The target is an exonuclease domain-containing protein from Shewanella, possibly just one domain of it.

Target sequence: MIKKWLNHFHPLTRLNKARQDYIAAHPQLPDFLLALLTQPLPELGAKVTELTYLSLDIETSGLDAKQDHILSVGYVTMRGKRIDLASVGHTYIKGVVRPETAVINHIMPQMVNRAQKLDIVMEHLFRQMQGKLLLVHGKQVEQQFIDHYLMKKYQLPPMPLLWLDTLAIEKSMTLNKASQQDGDYRLISIRQRYGLPEYHGHSASVDAVATAELYLALCTKLFGNQTGEIKQVYRP

Starting minibinder sequence: MKRPEDLTDEEVEARAEEFLALARERADSPDSLLTEAEKRSPPSPKQRAGVREFTRAGGPPIPFIDADSVLAAIRRNRR

The predicted pose of the binder on its target:
Amino acid sequence: MIKKWLNHFHPLTRLNKARQDYIAAHPQLPDFLLALLTQPLPELGAKVTELTYLSLDIETSGLDAKQDHILSVGYVTMRGKRIDLASVGHTYIKGVVRPETAVINHIMPQMVNRAQKLDIVMEHLFRQMQGKLLLVHGKQVEQQFIDHYLMKKYQLPPMPLLWLDTLAIEKSMTLNKASQQDGDYRLISIRQRYGLPEYHGHSASVDAVATAELYLALCTKLFGNQTGEIKQVYRP
Amino acid sequence: MKRPEDLTDEEVEARAEEFLALARERADSPDSLLTEAEKRSPPSPKQRAGVREFTRAGGPPIPFIDADSVLAAIRRNRR
Repeated sequence: MIKKWLNHFHPLTRLNKARQDYIAAHPQLPDFLLALLTQPLPELGAKVTELTYLSLDIETSGLDAKQDHILSVGYVTMRGKRIDLASVGHTYIKGVVRPETAVINHIMPQMVNRAQKLDIVMEHLFRQMQGKLLLVHGKQVEQQFIDHYLMKKYQLPPMPLLWLDTLAIEKSMTLNKASQQDGDYRLISIRQRYGLPEYHGHSASVDAVATAELYLALCTKLFGNQTGEIKQVYRP
Repeated sequence: MKRPEDLTDEEVEARAEEFLALARERADSPDSLLTEAEKRSPPSPKQRAGVREFTRAGGPPIPFIDADSVLAAIRRNRR
């Protein structure tokens, strides 16, 4: 009885309710957004090795979605314990990178020539998300910029998506609250502490792969030889 | 062998094409994550761009990274 009560309030159960309410409130959702909200959420006990993830990174001109712009989008698919490097994708956003900002954001001019319109990039990204759990490092940036895009383009409120956040997972393993507040949780710093390979450059696709690698390392640390469950890594 | 940061654009393209060819050779493997449409289509511009960025960053020319490879890397670096 107590366990049934606790599962009723579990964040994934509440997320499923929020998705149903969102669909009911917005009957005119584009098909690729409706698909994100209607795909089944994993059960609380679903094994992390049996799930499919989209690791996602968005590079921005700054940290405020109202004032700053998406510069590029990168992603890679991971099925269970395997990162599929052939699934990697990367796109620069057309018209937002100028010569004076390219140096600051480590974007070469020839890469801008292969840029694409924001709406095309974002629709493609939403279609890539279908059937996959979103995996990020520091979800606030991706969440804020995606939410802002939805508001500007579709006049939609924030979508109730399932986000897995490697920063939040690493932070949850720190026993001392003072260490949590003062710790360095940048992707490169955590990866160095785990002994993961160093990549050169910080493009969105490279960081998406790096985040997926970190997630595998975190699962190994959390579960050892045992298989973990989604409820143990979900930090709403 | 050249450092990844010293590769010309042409060299990055050549290595990216080798990677994509390897991934296509494995498309019918039970391990493949490609959809049927992806198996029949040439690599998209987005995929090519992602593979080029990963190549320039020093990524290995292999179709996947698995948890055992990650664990092995951690163990080597703790010694």

All structures and binding outcomes here are computed predictions, with no experimental measurements behind them.

Round 1. What does Q47V/G50R do to affinity for the target?

Prediction: It reduces it sharply, and the binder can no longer be placed reliably. In binder helix 3, Q47 hydrogen-bonds to the backbone of target A86, while G50 lies close to target V88, G89, H90 and S205. Valine cannot make a side-chain hydrogen bond and arginine may not fit, so either could be responsible.

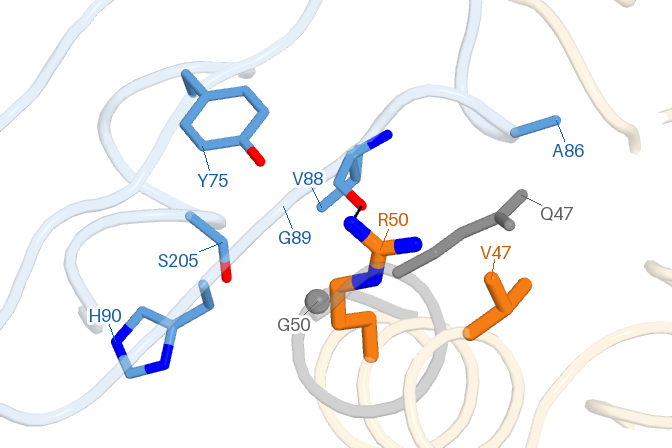
Q47V/G50R near target A86, V88 and H90, with old side chains gray, new ones orange and target residues blue. Here and below, any dashes link polar atoms that lie close in one sampled model; the text counts only contacts that most of the models share.

Round 2. Does F54L damage the interface?

Prediction: No, it likely benefits binding greatly. Binder F54, in helix 3, rests against target L85, Y199 and V209. Leucine keeps L85 and V209, while binder A57 picks up target Y199 and binder P60 meets target L85. The smaller hydrophobic side chain may let its neighbors settle closer. F54L joins the parent sequence, the best design so far.

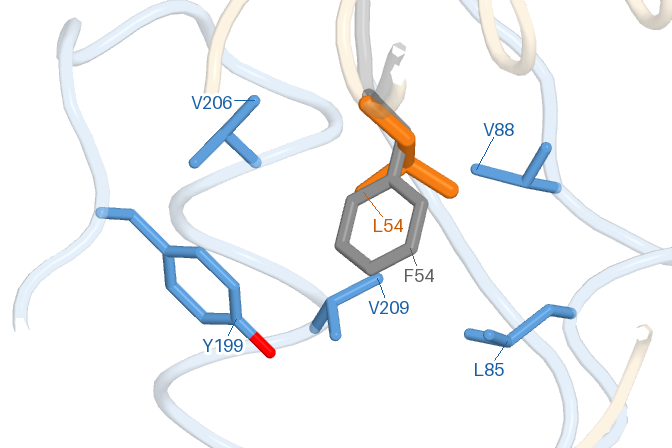
F54L among target L85, V88, Y199, V206 and V209.

Round 3. Is the P60M/N77M variant a stronger binder than the parent sequence?

Prediction: No, far weaker, with no dependable placement. Binder P60 sits in a loop against target L85, and binder N77, in helix 4, hydrogen-bonds to the backbone of target G195. The methionines give up both a rigid ring and a polar amide, and the two effects cannot be separated.

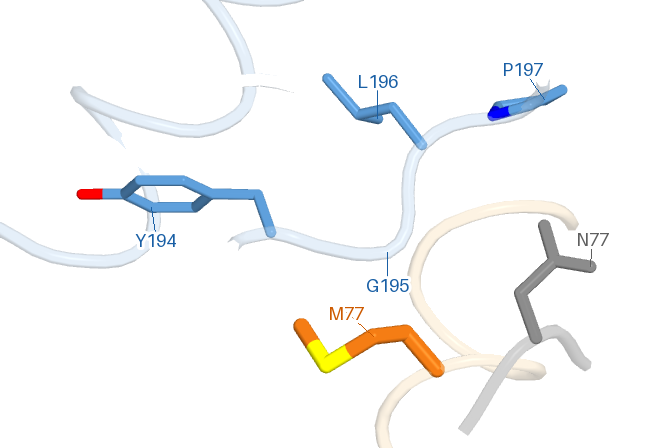
N77M near target G195 and P197, overlaid on the parent's pose.

Round 4. If I introduce F19Y, does binding go down?

Prediction: Yes, it drops steeply. Binder F19, in helix 1, lies against target L85 and A86, but tyrosine keeps only L85. Binder A23 now touches target A86, and binder D9 loses a hydrogen bond to target Q110. The added hydroxyl may suit this nonpolar patch poorly.

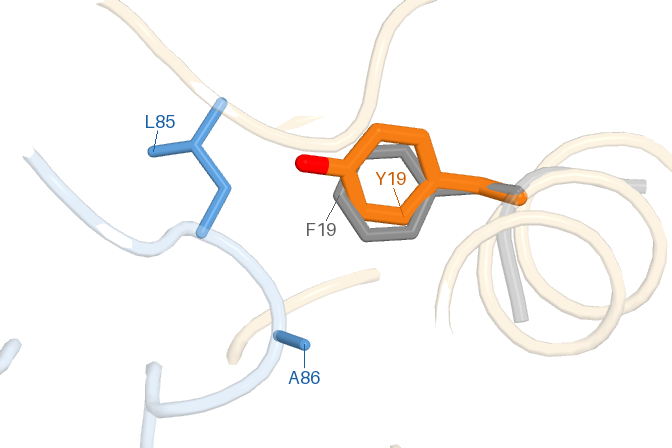
F19Y beside target L85 and A86.

Round 5. What is the net effect on binding of A49Q?

Prediction: A net gain. Binder A49, in helix 3, touches target H90, and the longer glutamine also reaches Y92. Binder E53 gains a hydrogen bond to target Y92, and binder E13 a salt bridge with target R114. Fuller coverage of these rings plausibly helps. A49Q is carried forward.

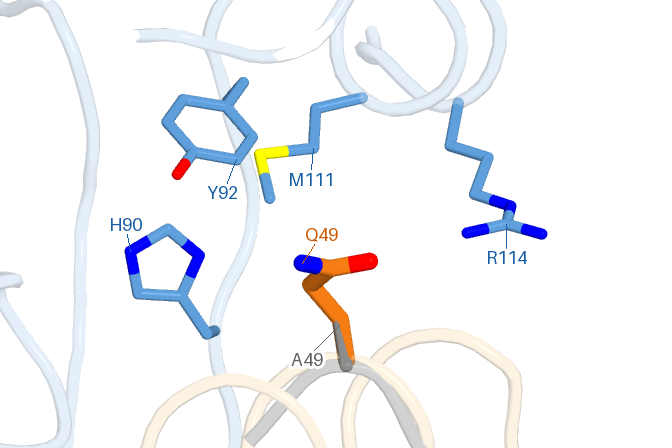
A49Q with target H90, Y92 and R114.

Round 6. What does L34A/R56I do to affinity?

Prediction: It reduces it greatly, leaving the binding arrangement uncertain. Binder loop residue L34 only grazes target D84, and binder R56, in helix 3, only grazes target H200. Such light contacts do not explain the loss, though either residue might support the binder's own shape.

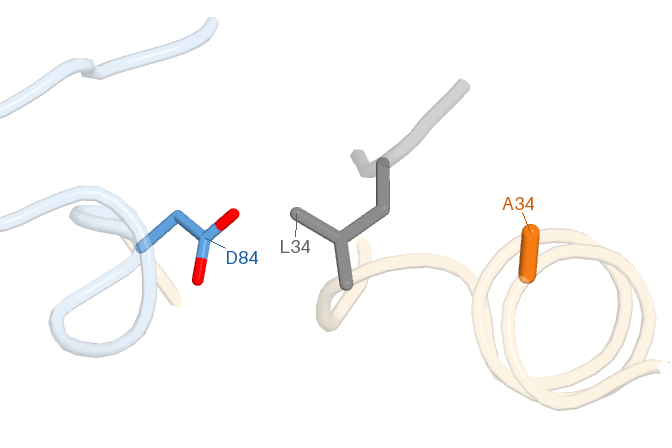
L34A near target D84, overlaid on the parent's pose.

Round 7. Does I65F damage the interface?

Prediction: Yes, binding likely suffers badly. Binder I65, in the strand, pairs its backbone with target I83 and nestles against I83, L85 and E213. Phenylalanine keeps all of this, but binder I74 and N77 lose their packing against target Y194 and G195, respectively. The larger ring may push helix 4 away.

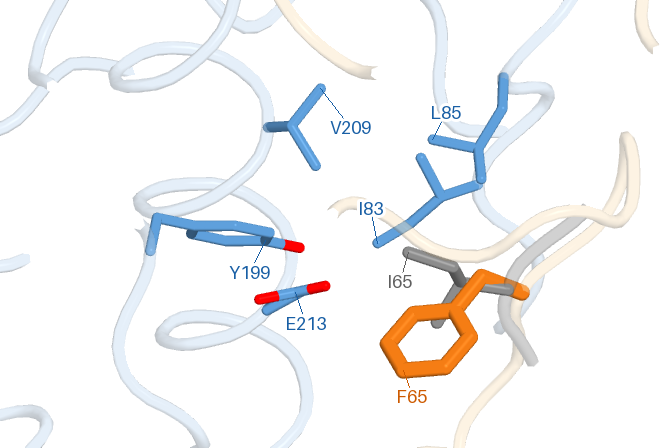
I65F among target I83, L85, V209 and E213.

Round 8. Is the L33V/A67L variant a stronger binder than the parent sequence?

Prediction: Yes, stronger. In the binder loop, V33 keeps leucine's contacts with target R79 and D84, adding T77 and a backbone hydrogen bond to D84. In helix 4, L67 keeps alanine's backbone bond and packing with target K81 and reaches target L216, which binder V70 releases. Either improved fit could account for the gain, and both mutations enter the parent sequence.

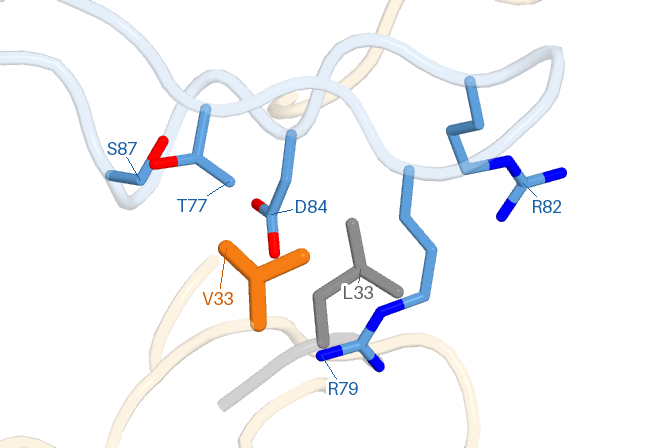
L33V with target T77, R79 and D84.

Round 9. If I introduce D66E, does binding go down?

Prediction: No, it holds about steady. Binder D66, in the strand, lies against target R82 and forms a salt bridge with it. Glutamate does the same, so the extra length seems unimportant. The parent sequence keeps D66.

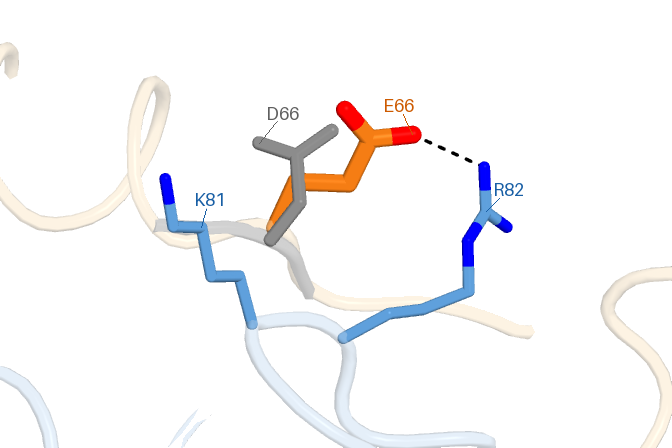
D66E beside target K81 and R82.

Round 10. What is the net effect on binding of D31T/A57M?

Prediction: A large net loss, with the binder docked differently. Binder loop residue D31 forms a salt bridge with target R82, whereas threonine merely brushes target K81. Binder A57, in helix 3, touches target Y199 and V206 and shares a backbone hydrogen bond with H200; methionine instead meets target H90, Y92 and S203. Lost charge, added bulk or both may be responsible.

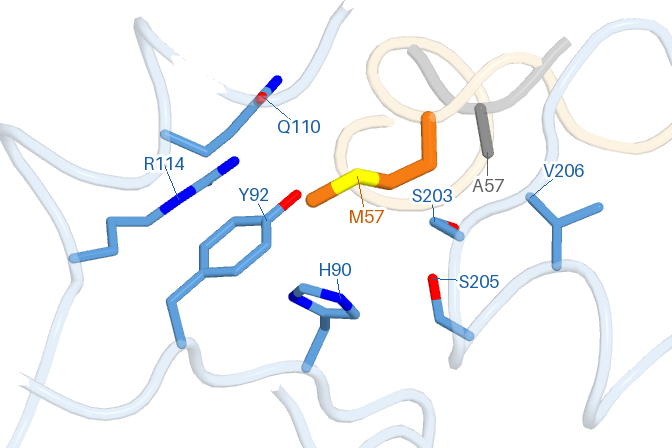
A57M near target H90, Y92 and S203, with the parent overlaid on the new pose.

Round 11. What does E53Q do to affinity?

Prediction: It leaves it about the same. Binder E53, in helix 3, touches target H90 and S203 and hydrogen-bonds to Y92. Glutamine keeps these contacts and adds hydrogen bonds to target H90, S203 and S205, while binder E13 loses its salt bridge with target R114. The charge at position 53 seems dispensable, but E53 stays.

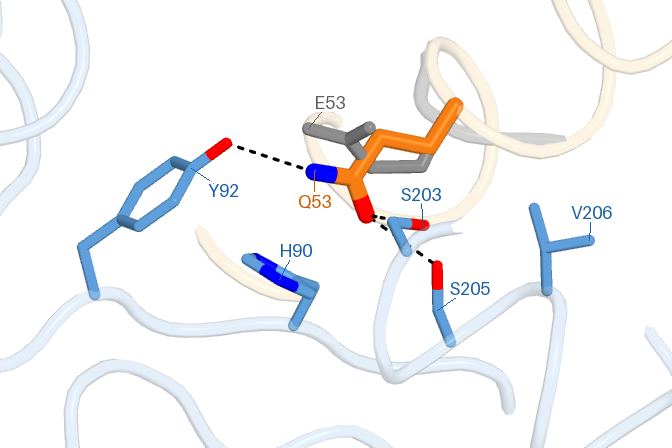
E53Q among target H90, Y92, S203 and S205.

Round 12. Does R52I damage the interface?

Prediction: No, binding likely holds. Binder R52, in helix 3, lies against the similarly charged target R114, while isoleucine makes no lasting target contact. The salt bridge from binder E13 to R114 also disappears. Relieved repulsion may balance the lost contacts, or this area may matter little. R52 stays.

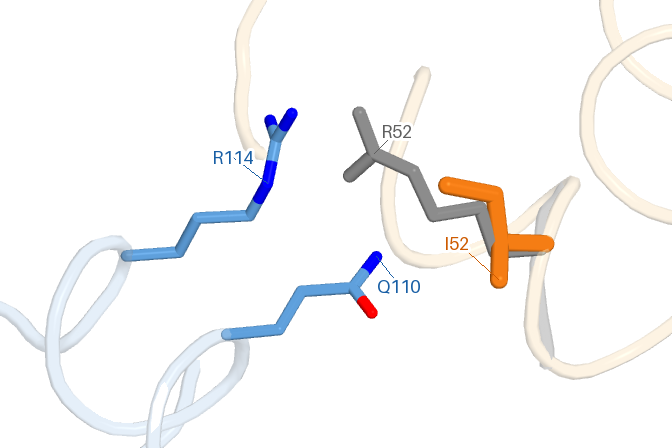
R52I near target Q110 and R114.

Round 13. Is the V33N variant a stronger binder than the parent sequence?

Prediction: No, weaker. Asparagine in this binder loop hydrogen-bonds to target R79 and D84 but gives up valine's packing against T77 and R79. Binder S32 loses its backbone bond to target R79, binder L34 leaves target A86, and binder R26 moves away from target R82. Nonpolar packing appears to seat this loop better than a polar side chain does.

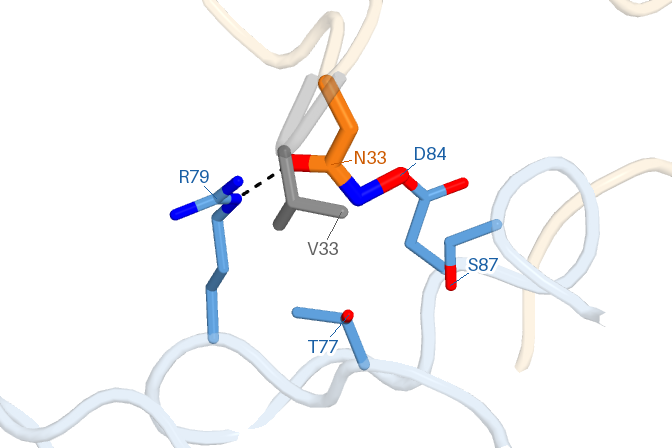
V33N with target T77, R79 and D84.

Round 14. If I introduce R26I, does binding go down?

Prediction: No, it holds roughly level. Binder R26, in helix 1, sits near the positive charge of target R82. Isoleucine removes that pairing without forming a stable contact, and binder D66 loses its packing against R82. Any relief from repulsion seems small or offset, and R26 stays.

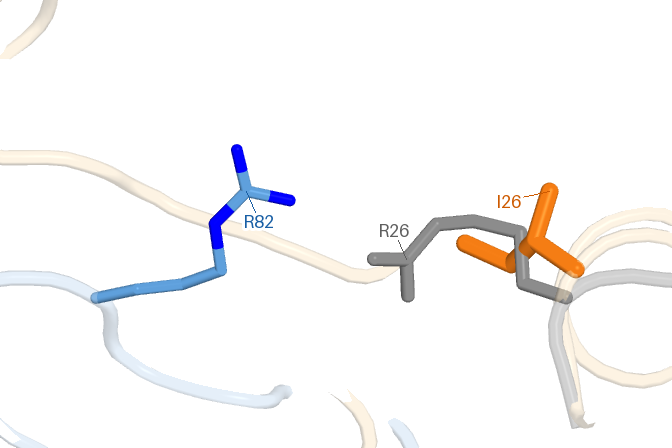
R26I near target R82.

Round 15. What is the net effect on binding of F64K?

Prediction: A large net loss, with no trustworthy placement of the binder. Binder F64, in the strand, lies against target R82. An aromatic ring can interact favorably with arginine, whereas lysine would bring another positive charge, which may explain the result.

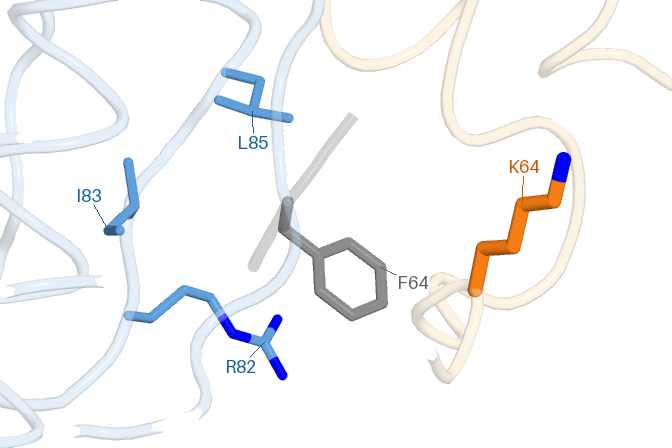
F64K near target R82, I83 and L85, overlaid on the parent's pose.

Round 16. What does E53D/P63V do to affinity?

Prediction: It reduces it severely, and the binder's position becomes unclear. Binder E53 reaches target H90, Y92 and S203, and binder loop residue P63 shares a backbone hydrogen bond with target L85. Aspartate may be too short, or valine may loosen the approach to the strand. Neither mutation is tested alone.

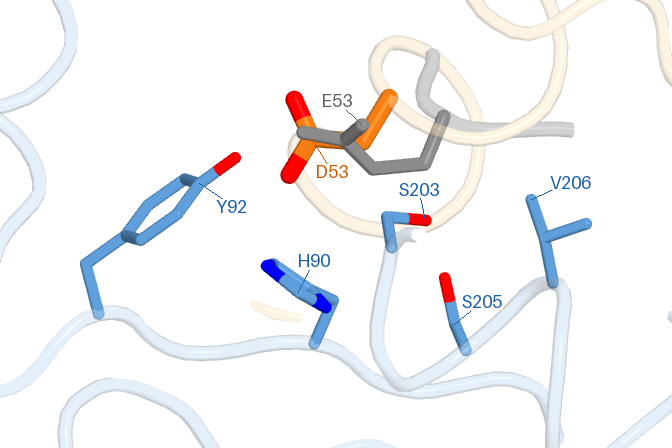
E53D near target H90, Y92 and S203, overlaid on the parent's pose.

Round 17. Does L67K damage the interface?

Prediction: Yes, binding likely suffers heavily. Binder L67, in helix 4, loses its backbone bond to target K81 and its packing against K81 and L216, and the lysine touches target T220 instead. Binder S32 also loses its bond to target R79. This site accepts alanine and leucine, so a positive charge between K81 and the nonpolar L216 is a plausible cause.

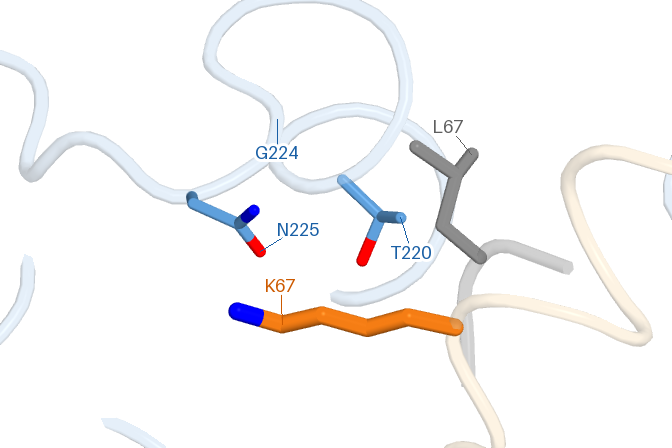
L67K near target T220, with the parent overlaid on the new pose.

The best design overall carries L33V/A49Q/F54L/A67L. It is predicted to bind far better than the starting design, with a confidently modelled interface.

Final sequence: MKRPEDLTDEEVEARAEEFLALARERADSPDSVLTEAEKRSPPSPKQRQGVRELTRAGGPPIPFIDLDSVLAAIRRNRR

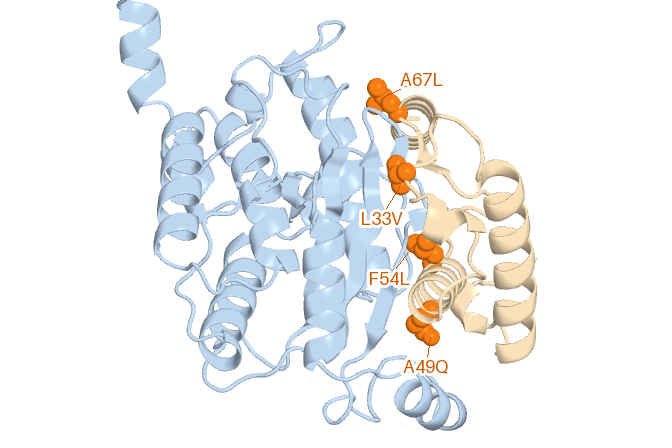
The final complex, with the target pale blue, the binder pale orange and the mutated side chains as orange spheres.

For this target, the predictions favor a framework of backbone hydrogen bonds, from binder L67, I65 and P63 to target K81, I83 and L85, and from binder K46 and A57 to target H90 and H200. Around it they favor hydrophobic side chains of carefully matched size: leucine at binder position 54 near target V209, isoleucine at 65 and phenylalanine at 19 against target L85, valine at 33 against target T77 and R79, and leucine at 67 against target L216.

Target R82 is best served by the binder's aromatic F64, with acidic residues alongside at 31 and 66. Target H90 and Y92 suit longer polar side chains, with glutamine at binder position 49 and glutamate or glutamine at 53.

The predictions argue against phenylalanine at binder positions 54 and 65, tyrosine at 19, asparagine at 33 and lysine at 64 or 67. Binder L34, Q47, G50, R56, A57, P60, P63, N77 and D31 are safest retained, though each was changed only as part of a pair. Adding hydrogen bonds or removing like-charge neighbors does not by itself improve predicted binding.